# Reading an antibody interface on an AMP-binding enzyme, one change at a time

The target is an AMP-binding enzyme from Microbacteriaceae, possibly shown as just one domain. The binder is an antibody Fv, with chains VH and VL.

Target sequence: MERALASLPGCEACCAVALPDSKLGSIVAVVVEGDADALPTKAQMLGHLRAHLAPQFVPHRLYRAQLLPRTAGGKIRRAAVLDLVTAGEAVRL

Starting design: VH: QVQLVQSGAEVRKPGASTKVSCKASGYSFTEHAIHWVRQAPGQGLEWMGIIVPFDGSATYAQKLQGRVTMTRDTSTSTVYMELSSLRSEDTAVYYCARTHEPEEGKENPEDYWGQGTLVTVSS VL: QSVLTQPSSVSGTPGQRVTISCSGSSSNIGRANVNWYQQLPGTAPKLLIYGNNKRASGVPDRFSGSKSGTSASLAISGLQSEDEADYYCAAYDLSLRASVFGGGTKLTVL

Modelled complex:
Amino acid sequence: MERALASLPGCEACCAVALPDSKLGSIVAVVVEGDADALPTKAQMLGHLRAHLAPQFVPHRLYRAQLLPRTAGGKIRRAAVLDLVTAGEAVRL
Amino acid sequence: QVQLVQSGAEVRKPGASTKVSCKASGYSFTEHAIHWVRQAPGQGLEWMGIIVPFDGSATYAQKLQGRVTMTRDTSTSTVYMELSSLRSEDTAVYYCARTHEPEEGKENPEDYWGQGTLVTVSS
Amino acid sequence: QSVLTQPSSVSGTPGQRVTISCSGSSSNIGRANVNWYQQLPGTAPKLLIYGNNKRASGVPDRFSGSKSGTSASLAISGLQSEDEADYYCAAYDLSLRASVFGGGTKLTVL
Repeated sequence: MERALASLPGCEACCAVALPDSKLGSIVAVVVEGDADALPTKAQMLGHLRAHLAPQFVPHRLYRAQLLPRTAGGKIRRAAVLDLVTAGEAVRL
Repeated sequence: QVQLVQSGAEVRKPGASTKVSCKASGYSFTEHAIHWVRQAPGQGLEWMGIIVPFDGSATYAQKLQGRVTMTRDTSTSTVYMELSSLRSEDTAVYYCARTHEPEEGKENPEDYWGQGTLVTVSS
Repeated sequence: QSVLTQPSSVSGTPGQRVTISCSGSSSNIGRANVNWYQQLPGTAPKLLIYGNNKRASGVPDRFSGSKSGTSASLAISGLQSEDEADYYCAAYDLSLRASVFGGGTKLTVL
């Protein structure tokens, strides 16, 4: 999911997280770093993902966040991204 | 309609514990996180932590780590906040809240707050 | 000490425009959205502004928010007596992995 979306210009910084869902038990969401006017549209992101992934691997949700939390070495911290989504700090697309 | 209804006011002695309940209704309980926020008399708002009712996971404010536990009961759609080793400075109104979840194309979201629970710690 | 800094009080007269400042850091306001809450005496806080500058449900358009760098501002135009309340800014802090509040501002309508 992350590699497939990251190949779309503007989506190079993204992170997949697992979220609870009452219907499916757990779903996968991808959070993309960027502002709304700098990112591809939701439709462009989904079209790109569907062209590169089997249907069962397309994420259920997309979010954007202004900045994704990183380590001092620059690696995106998945647990901190999950915290960000849980706290309502990412915008659901 | 979404409601969060909290347990009634409590008086405790220093060193005791308190456990405040927050019963949710009007929405799918396990799909939304609940925050706890407190406010000492005449003071501002202080974030205490957040619980995810689906799996019971919680994150706490650093200054309360070790004294606070947040739990839930999915069968009653209720979250609980327990604060131990109470001190006089823990006297406050305790709120539970389901805060807004921003979504593109949706405008004018709401927060939902419980009515507050006064916990008084006095010797 | 609050992580976010607000003036302790602000005053204005009916019809005027007032602003309430909120000063943070690159770990919170600089990297995360700012929310504003109104608290009337004896009540739970009410969301006014989310996402830096968007109004919550039922909030009149005379309330507006803005953000620049590590600071945010709430503006109230056409001040009314019912606007007398306490106002809090809030933001997520990426370093603390926690929500943080300002110390609150008491708005007095003269």

Residues are numbered sequentially along each chain. Every structure here is modelled, and every effect on binding comes from a computed interface score, not from an experiment.

## The site

The target's surface has three main parts. One is a loop at Pro20, Asp21 and Ser22. Another runs from Arg64 through Gln66, Leu67, Leu68, Pro69 and Arg70. The third is the C-terminal stretch from Asp83 to Leu93, with Arg77 and Ala80 nearby. In the starting model, VH Phe54 covers target Pro20, CDR-H3 lies along the C-terminal stretch, and VL reaches Pro69, Asp83 and Ala87.

## CDR-H3 along the C-terminal stretch

I would like to know whether the VH E101Q + P102E variant is expected to keep, gain or lose binding to the target. Glu101 has no steady target contact. Pro102 rests against target Gly88 and Val91, and its backbone hydrogen-bonds with the backbone of Arg92.

Result: Likely to gain binding, by a large predicted margin, so this becomes the working design. The Gln101 side chain now hydrogen-bonds to the backbone of target Ala90, while Glu102 keeps Val91 and the Arg92 backbone bond. An uncharged polar side chain probably suits that exposed backbone, though the two changes arrive together.

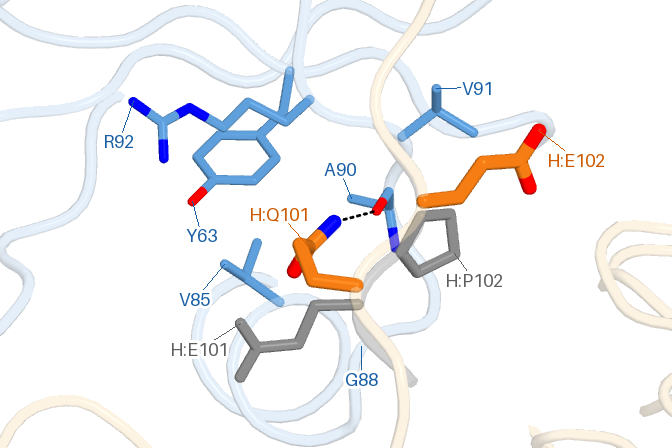
Close-up of VH P102E and E101Q near target Ala90, Val91 and Arg92, with old side chains gray, new ones orange and target residues blue. The close-ups each come from a single predicted structure, whose polar contacts are dashed; the text follows the consensus of the predictions, so the two can differ.

What happens to binding if we go with VH T30S + E102V? Thr30 makes only a slight contact with target Pro20. Glu102 lies on Val91 and holds its backbone bond with Arg92.

Result: Predicted binding gets weaker, and the working design stands. Val102 keeps both of Glu102's contacts, so they don't explain the drop. One possible reason is the loss of a negative charge close to basic Arg92. VL also loses contacts with target Gln66, Leu67 and Glu89.

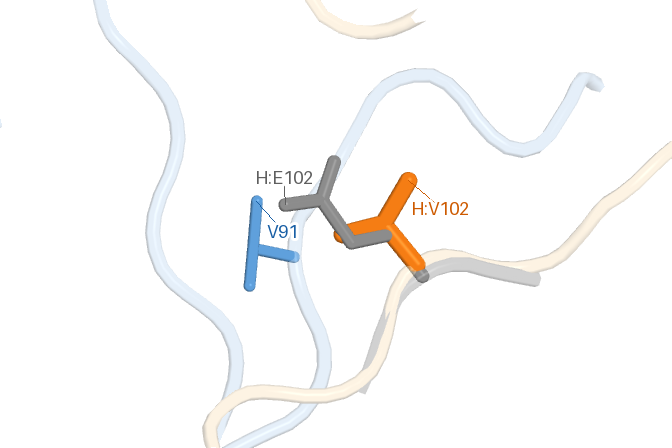
Close-up of VH E102V beside target Val91.

Is it true that VH E103L + VL Y92F would leave binding to the target unaffected? VH Glu103 lies against target Arg92. VL Tyr92 rests on Leu84, Ala87 and Glu89.

Result: No, predicted binding would drop, and by a lot; the working design is unchanged. The model settles on no trustworthy arrangement, so new contacts can't be read. Leucine removes an acid next to an arginine and phenylalanine removes a hydroxyl, but the blame can't be divided.

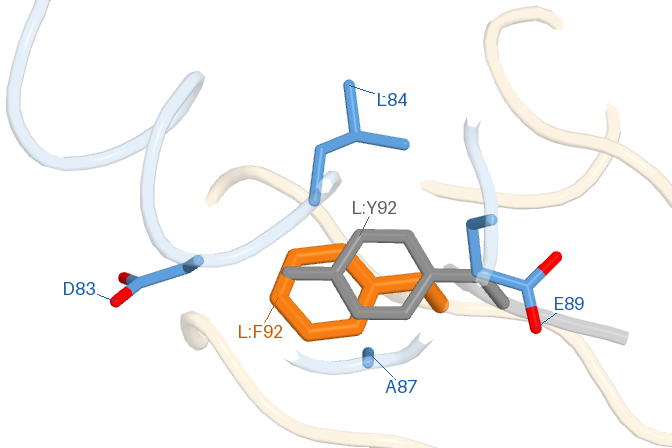
Close-up of VL Y92F with target Asp83, Leu84, Ala87 and Glu89.

What happens to binding of the target when the binder carries VH E102M + VL A32L? VH Glu102 still has Val91 and the Arg92 backbone bond. VL Ala32 just grazes target Gln66 and Glu89.

Result: Binding probably deteriorates, according to the model, so the working design stays. Met102 keeps both contacts and Leu32 gains Leu84, yet VL loses a backbone bond to Gln66 and its contact with Leu67. As with valine, an acid near Arg92 has gone, which may matter.

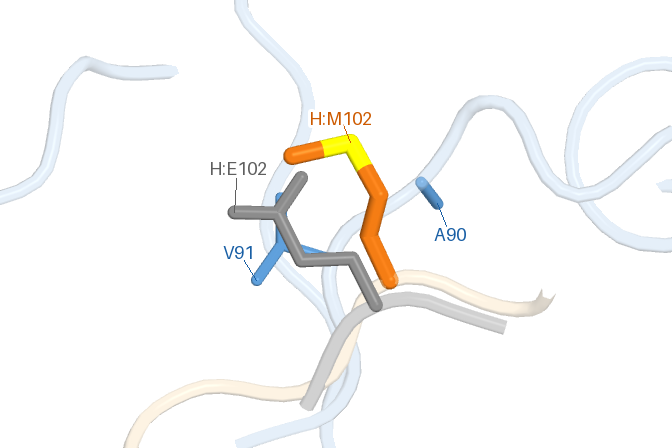
Close-up of VH E102M near target Ala90 and Val91.

## The Pro20 loop and the Pro69 edge

Is the VH F54A + VL A32L variant expected to keep, gain or lose binding to the target? VH Phe54 covers target Pro20 and Gly25. VL Ala32 has only its light touch on Gln66 and Glu89.

Result: Likely to gain binding, a plain predicted improvement, and this is the new working design. Ala54 sits on Pro20 and Asp21, and Leu32 reaches Leu84. VH Thr30 now hydrogen-bonds to Ser22 and Val52 meets Pro20, while Glu31 gives up its bonds to Ser22. A smaller residue 54 may let the neighboring VH residues come closer, but the VL change could contribute too.

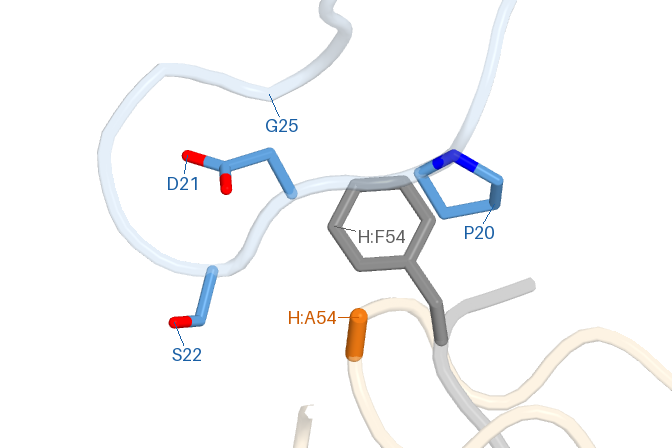
Close-up of VH F54A with target Pro20, Asp21, Ser22 and Gly25.

What happens to binding if we go with VH E31D + VL L94Q? Glu31 now has no steady target contact. VL Leu94 rests on target Pro69.

Result: Predicted binding gets weaker, and the working design is kept. Asp31 remains without a steady contact. Gln94 only skims Leu67, Pro69 and Leu84, and Tyr92 loses Leu84. Here glutamine probably gives up greasy contact without finding a polar partner.

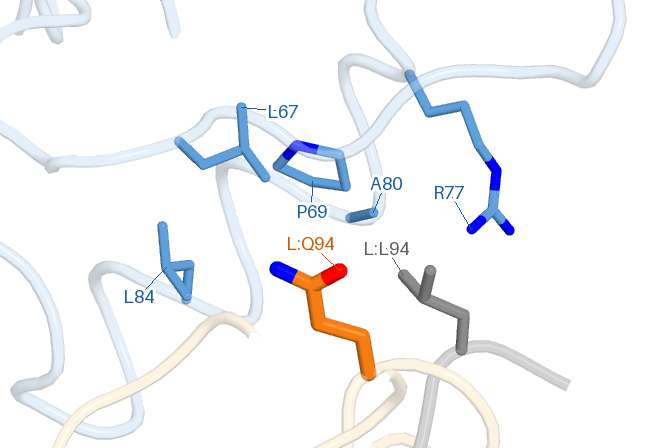
Close-up of VL L94Q with target Leu67, Pro69, Arg77, Ala80 and Leu84.

## The acid facing Arg64

Is it true that VH A54Y + E104S would leave binding to the target unaffected? Ala54 sits on target Pro20 and Asp21. Glu104 forms a salt bridge with Arg64, shares a backbone bond with Arg92 and rests against Leu93.

Result: No, predicted binding would drop sharply, and the working design remains. Tyr54 contacts Pro20 and Gly25, with a hydrogen bond to the Gly25 backbone. Ser104 keeps Arg92 and Leu93 but has no charge to pair with Arg64, a likely part of the loss. Thr30's bond to Ser22 also disappears.

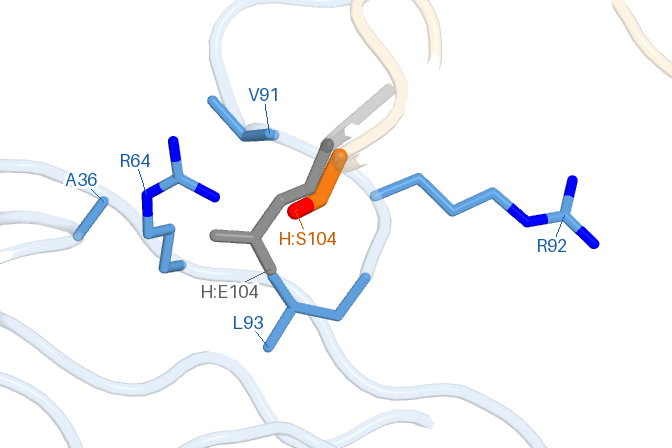
Close-up of VH E104S with target Ala36, Arg64, Val91, Arg92 and Leu93.

What happens to binding of the target when the binder carries VH A54L + E104D and VL N35D? Ala54 and Glu104 have the contacts just described, and VL Asn35 has no steady one.

Result: Binding probably deteriorates, with a large computed loss; the working design holds. No reliable placement emerges, so there are no new contacts to interpret. Aspartate keeps the charge but is shorter, and may reach Arg64 less well. Three changes share the result.

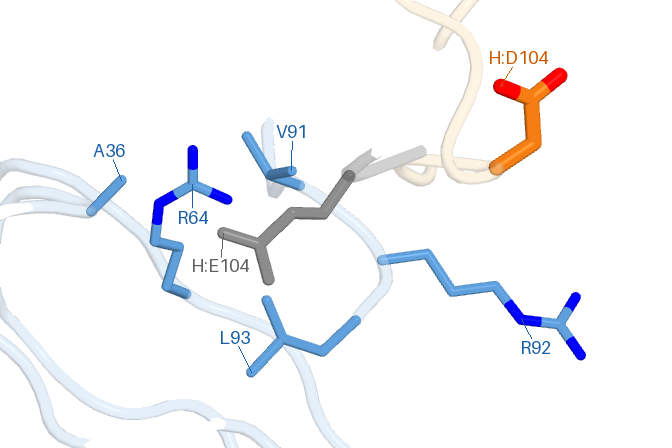
Close-up of VH E104D, laid onto the earlier design's pose, with target Ala36, Arg64, Val91, Arg92 and Leu93.

## The VL face

Is the VH E107K + P109V and VL L94Q variant expected to keep, gain or lose binding to the target? VH Glu107 and Pro109 have no steady target contact. VL Leu94 rests on Pro69.

Result: Likely to gain binding, a plain predicted step up, and this becomes the working design. Gln94 now lies against Pro69 and Arg77 and hydrogen-bonds to Arg77 and to the Arg70 backbone. VL Arg31 gains a salt bridge with target Glu33 and a bond to the Leu68 backbone. Lys107 and Val109 still touch nothing steadily. Glutamine's polar group probably helps in this arrangement, but the same change fared worse alongside E31D, so its setting matters.

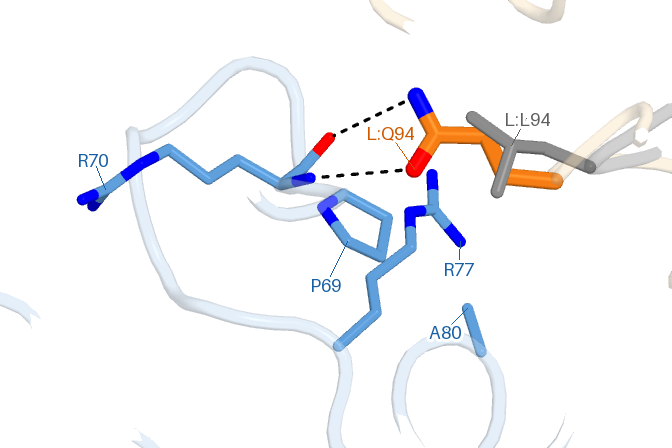
Close-up of VL L94Q with target Pro69, Arg70, Arg77 and Ala80.

What happens to binding if we go with VL N52G + Y92N? Asn52 lightly meets target Gln66. Tyr92 now rests on Ala80, Asp83 and Leu84 and hydrogen-bonds to Asp83.

Result: Predicted binding gets much weaker, so the working design stays in place. Gly52 has no steady contact, Asn92 reaches only Glu89, and Arg31 loses both Glu33 and Leu68. Asparagine is probably too small to replace the aromatic ring.

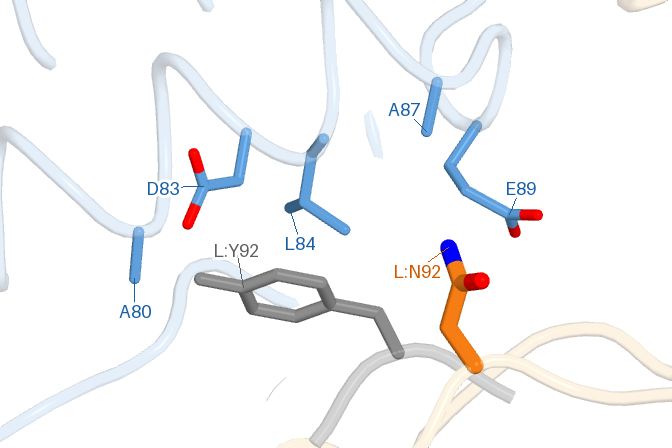
Close-up of VL Y92N with target Ala80, Asp83, Leu84, Ala87 and Glu89.

## Polar anchors and their neighbors

Is it true that VH S57N + Q101A and VL N52R would leave binding to the target unaffected? VH Ser57 has no steady contact, Gln101 hydrogen-bonds to the Ala90 backbone, and VL Asn52 lightly meets Gln66.

Result: No, predicted binding would drop by a large amount, leaving the working design as it is. The variant has no dependable modelled pose. Alanine cannot make Gln101's side-chain hydrogen bond, a plausible but unisolated cause.

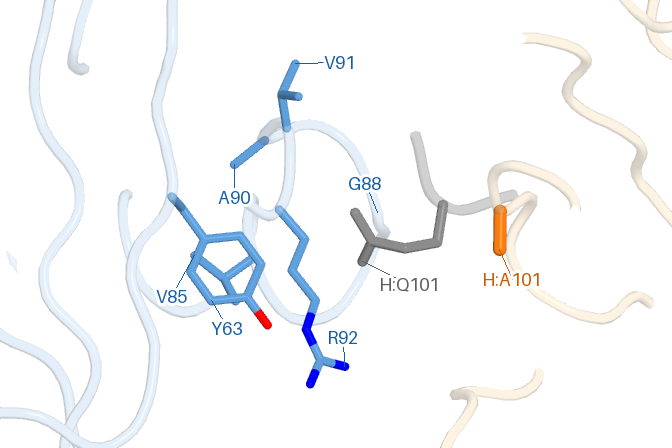
Close-up of VH Q101A, laid onto the earlier design's pose, with target Gly88, Ala90, Val91 and Arg92.

What happens to binding of the target when the binder carries VH E102D and VL L32D + N33Y? VH Glu102 keeps its usual contacts. VL Leu32 now rests on target Pro69, and the Asn33 side chain hydrogen-bonds to the Glu89 backbone.

Result: Binding probably deteriorates badly in the model, and the working design survives. Asp102 preserves both contacts. Asp32 only skims Gln66 and Leu84, Tyr33 moves onto Gln66 and Val91, and Arg31 loses Glu33 and Leu68. A charged residue 32 is probably a poor match for Pro69, but no single change is isolated.

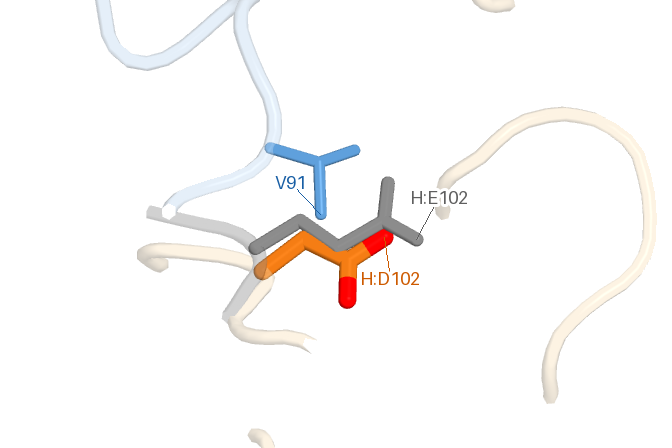
Close-up of VH E102D beside target Val91.

Is the VH V52T + VL N33V variant expected to keep, gain or lose binding to the target? VH Val52 rests on target Pro20, and VL Asn33 bonds to the Glu89 backbone.

Result: Likely to lose binding, a plain predicted decline; the working design continues. Thr52 still meets Pro20. Val33 touches Glu89 but cannot form the side-chain hydrogen bond, which may account for some of the loss. Gln94 also loses its bond to Arg77.

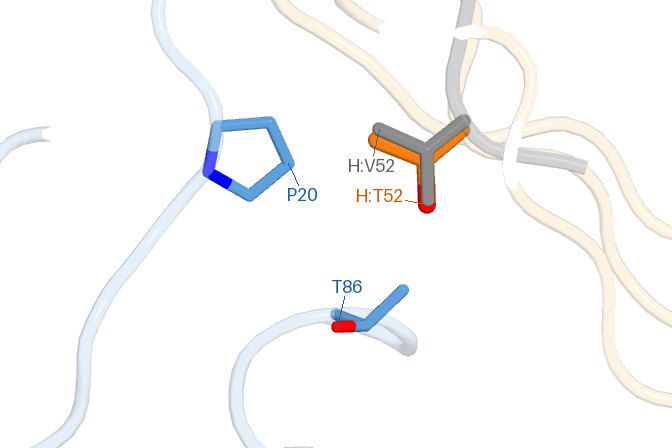
Close-up of VH V52T with target Pro20 and Thr86.

## Charge, shape and placement

What happens to binding if we go with VH D55Y + E104L? Asp55 lies against target Pro20, and Glu104 holds Arg64, Arg92 and Leu93.

Result: Predicted binding gets far weaker, and the working design is retained. Tyr55 still covers Pro20, and Leu104 keeps Arg92 and Leu93. The Arg64 salt bridge is gone, as it was with serine, and that probably costs binding. Thr30 and VL Arg31 lose polar contacts as well.

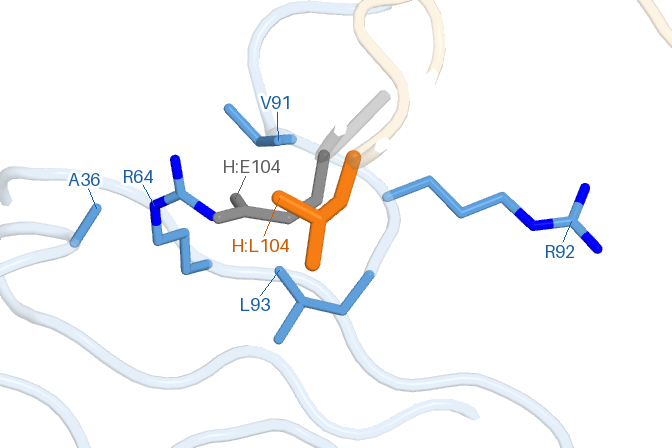
Close-up of VH E104L with target Ala36, Arg64, Val91, Arg92 and Leu93.

Is it true that VH S57L and VL N35G + Y92K would leave binding to the target unaffected? VH Ser57 has no steady contact. VL Asn35 now hydrogen-bonds to target Glu89, and Tyr92 holds Ala80, Asp83 and Leu84.

Result: No, predicted binding would drop heavily, so the working design carries on. The binder sits differently: Leu57 meets Ala80, Gly35 has no steady contact, and Lys92 forms a salt bridge with Glu89 while touching Gln66 and Leu67. That new charge pair apparently does not make up for what is lost, including the aromatic ring.

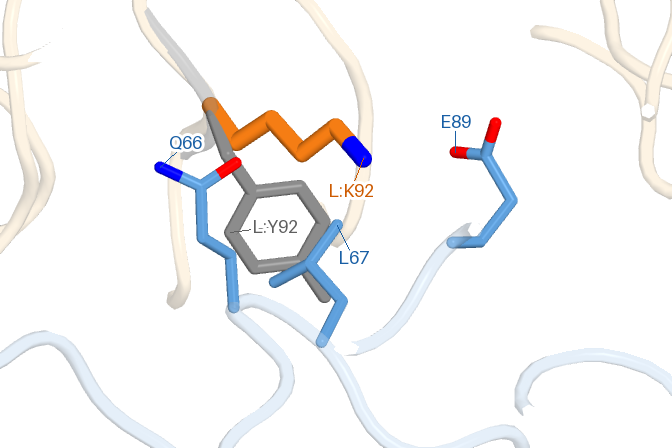
Close-up of VL Y92K, with the old binder laid onto the new pose, near target Gln66, Leu67 and Glu89.

What happens to binding of the target when the binder carries VH E102R + VL L32I? VH Glu102 meets Val91 and the Arg92 backbone, and VL Leu32 rests on Pro69.

Result: Binding probably deteriorates, again by a wide computed margin, and the working design stays. The model offers no firm pose to read. Arginine puts positive charge near target Arg92, a likely source of repulsion, though isoleucine's share is unknown.

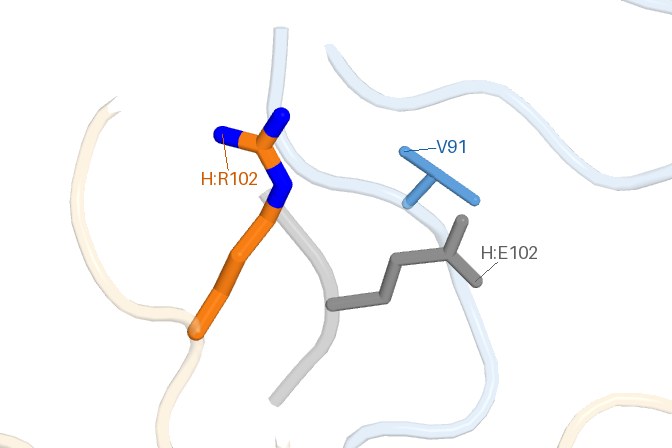
Close-up of VH E102R, laid onto the earlier design's pose, beside target Val91.

Is the VH A33L + VL Q94W variant expected to keep, gain or lose binding to the target? VH Ala33 rests on target Thr86. VL Gln94 touches Pro69 and Arg77 and bonds to Arg77 and the Arg70 backbone.

Result: Likely to lose binding, with a large predicted drop, so the working design is not replaced. Leu33 still meets Thr86, but Trp94 retains only Pro69. VH loses contacts with Ala87, and VL Arg31 loses Glu33. Tryptophan probably cannot replace glutamine's polar contacts.

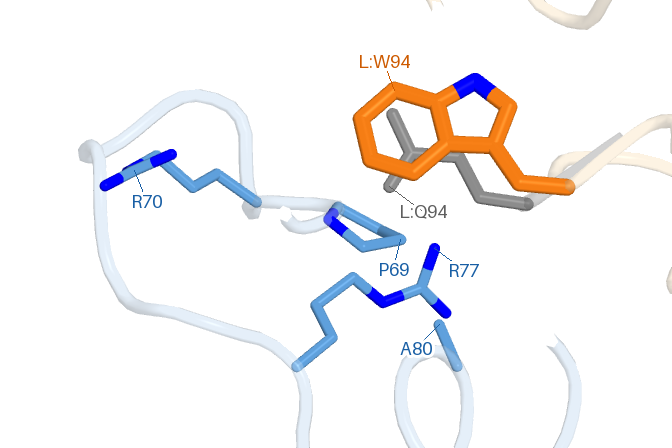
Close-up of VL Q94W with target Pro69, Arg70, Arg77 and Ala80.

## The final design

The best design overall carries VH F54A, E101Q, P102E, E107K and P109V, with VL A32L and L94Q. Its predicted binding is far better than the starting design's.

Final design: VH: QVQLVQSGAEVRKPGASTKVSCKASGYSFTEHAIHWVRQAPGQGLEWMGIIVPADGSATYAQKLQGRVTMTRDTSTSTVYMELSSLRSEDTAVYYCARTHQEEEGKKNVEDYWGQGTLVTVSS VL: QSVLTQPSSVSGTPGQRVTISCSGSSSNIGRLNVNWYQQLPGTAPKLLIYGNNKRASGVPDRFSGSKSGTSASLAISGLQSEDEADYYCAAYDQSLRASVFGGGTKLTVL

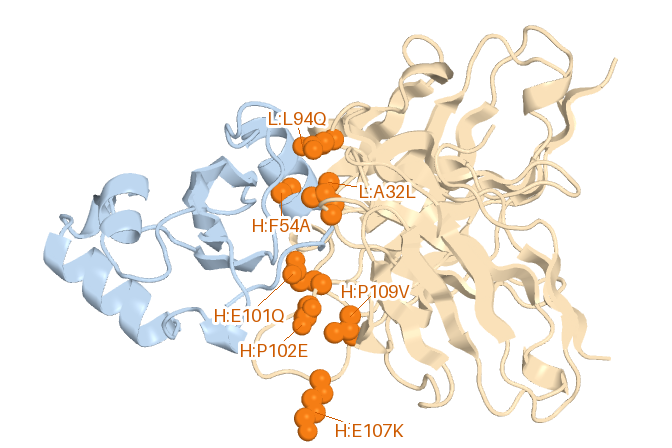
The whole final complex, with the target pale blue, the binder pale orange and side chains that differ from the start shown as orange spheres.

## What this target wants from a binder

The predictions favor acids on CDR-H3 facing the target's arginines. Glu104 pairs with Arg64, and serine, aspartate and leucine there all belong to much weaker variants. Glutamate is also the best residue tried at 102, near Arg92, although its listed contacts don't show why. Gln101 appears to suit the Ala90 backbone.

Near Pro20, the predictions favor a small residue 54 beside Thr30 and Val52; tyrosine and leucine at 54 appear only in losing combinations. On VL, they favor aromatic Tyr92 over Ala80 and Leu84, Asn33 at the Glu89 backbone, and greasy Leu32 against Pro69. Gln94 looks useful when it can reach Arg70 and Arg77, but not in every setting.

The things to avoid are losing the acid opposite Arg64, placing positive charge near Arg92, and trading Tyr92 for a smaller or charged residue. Most of these changes were tested in company, so each lesson is a lead to test alone, not a settled rule.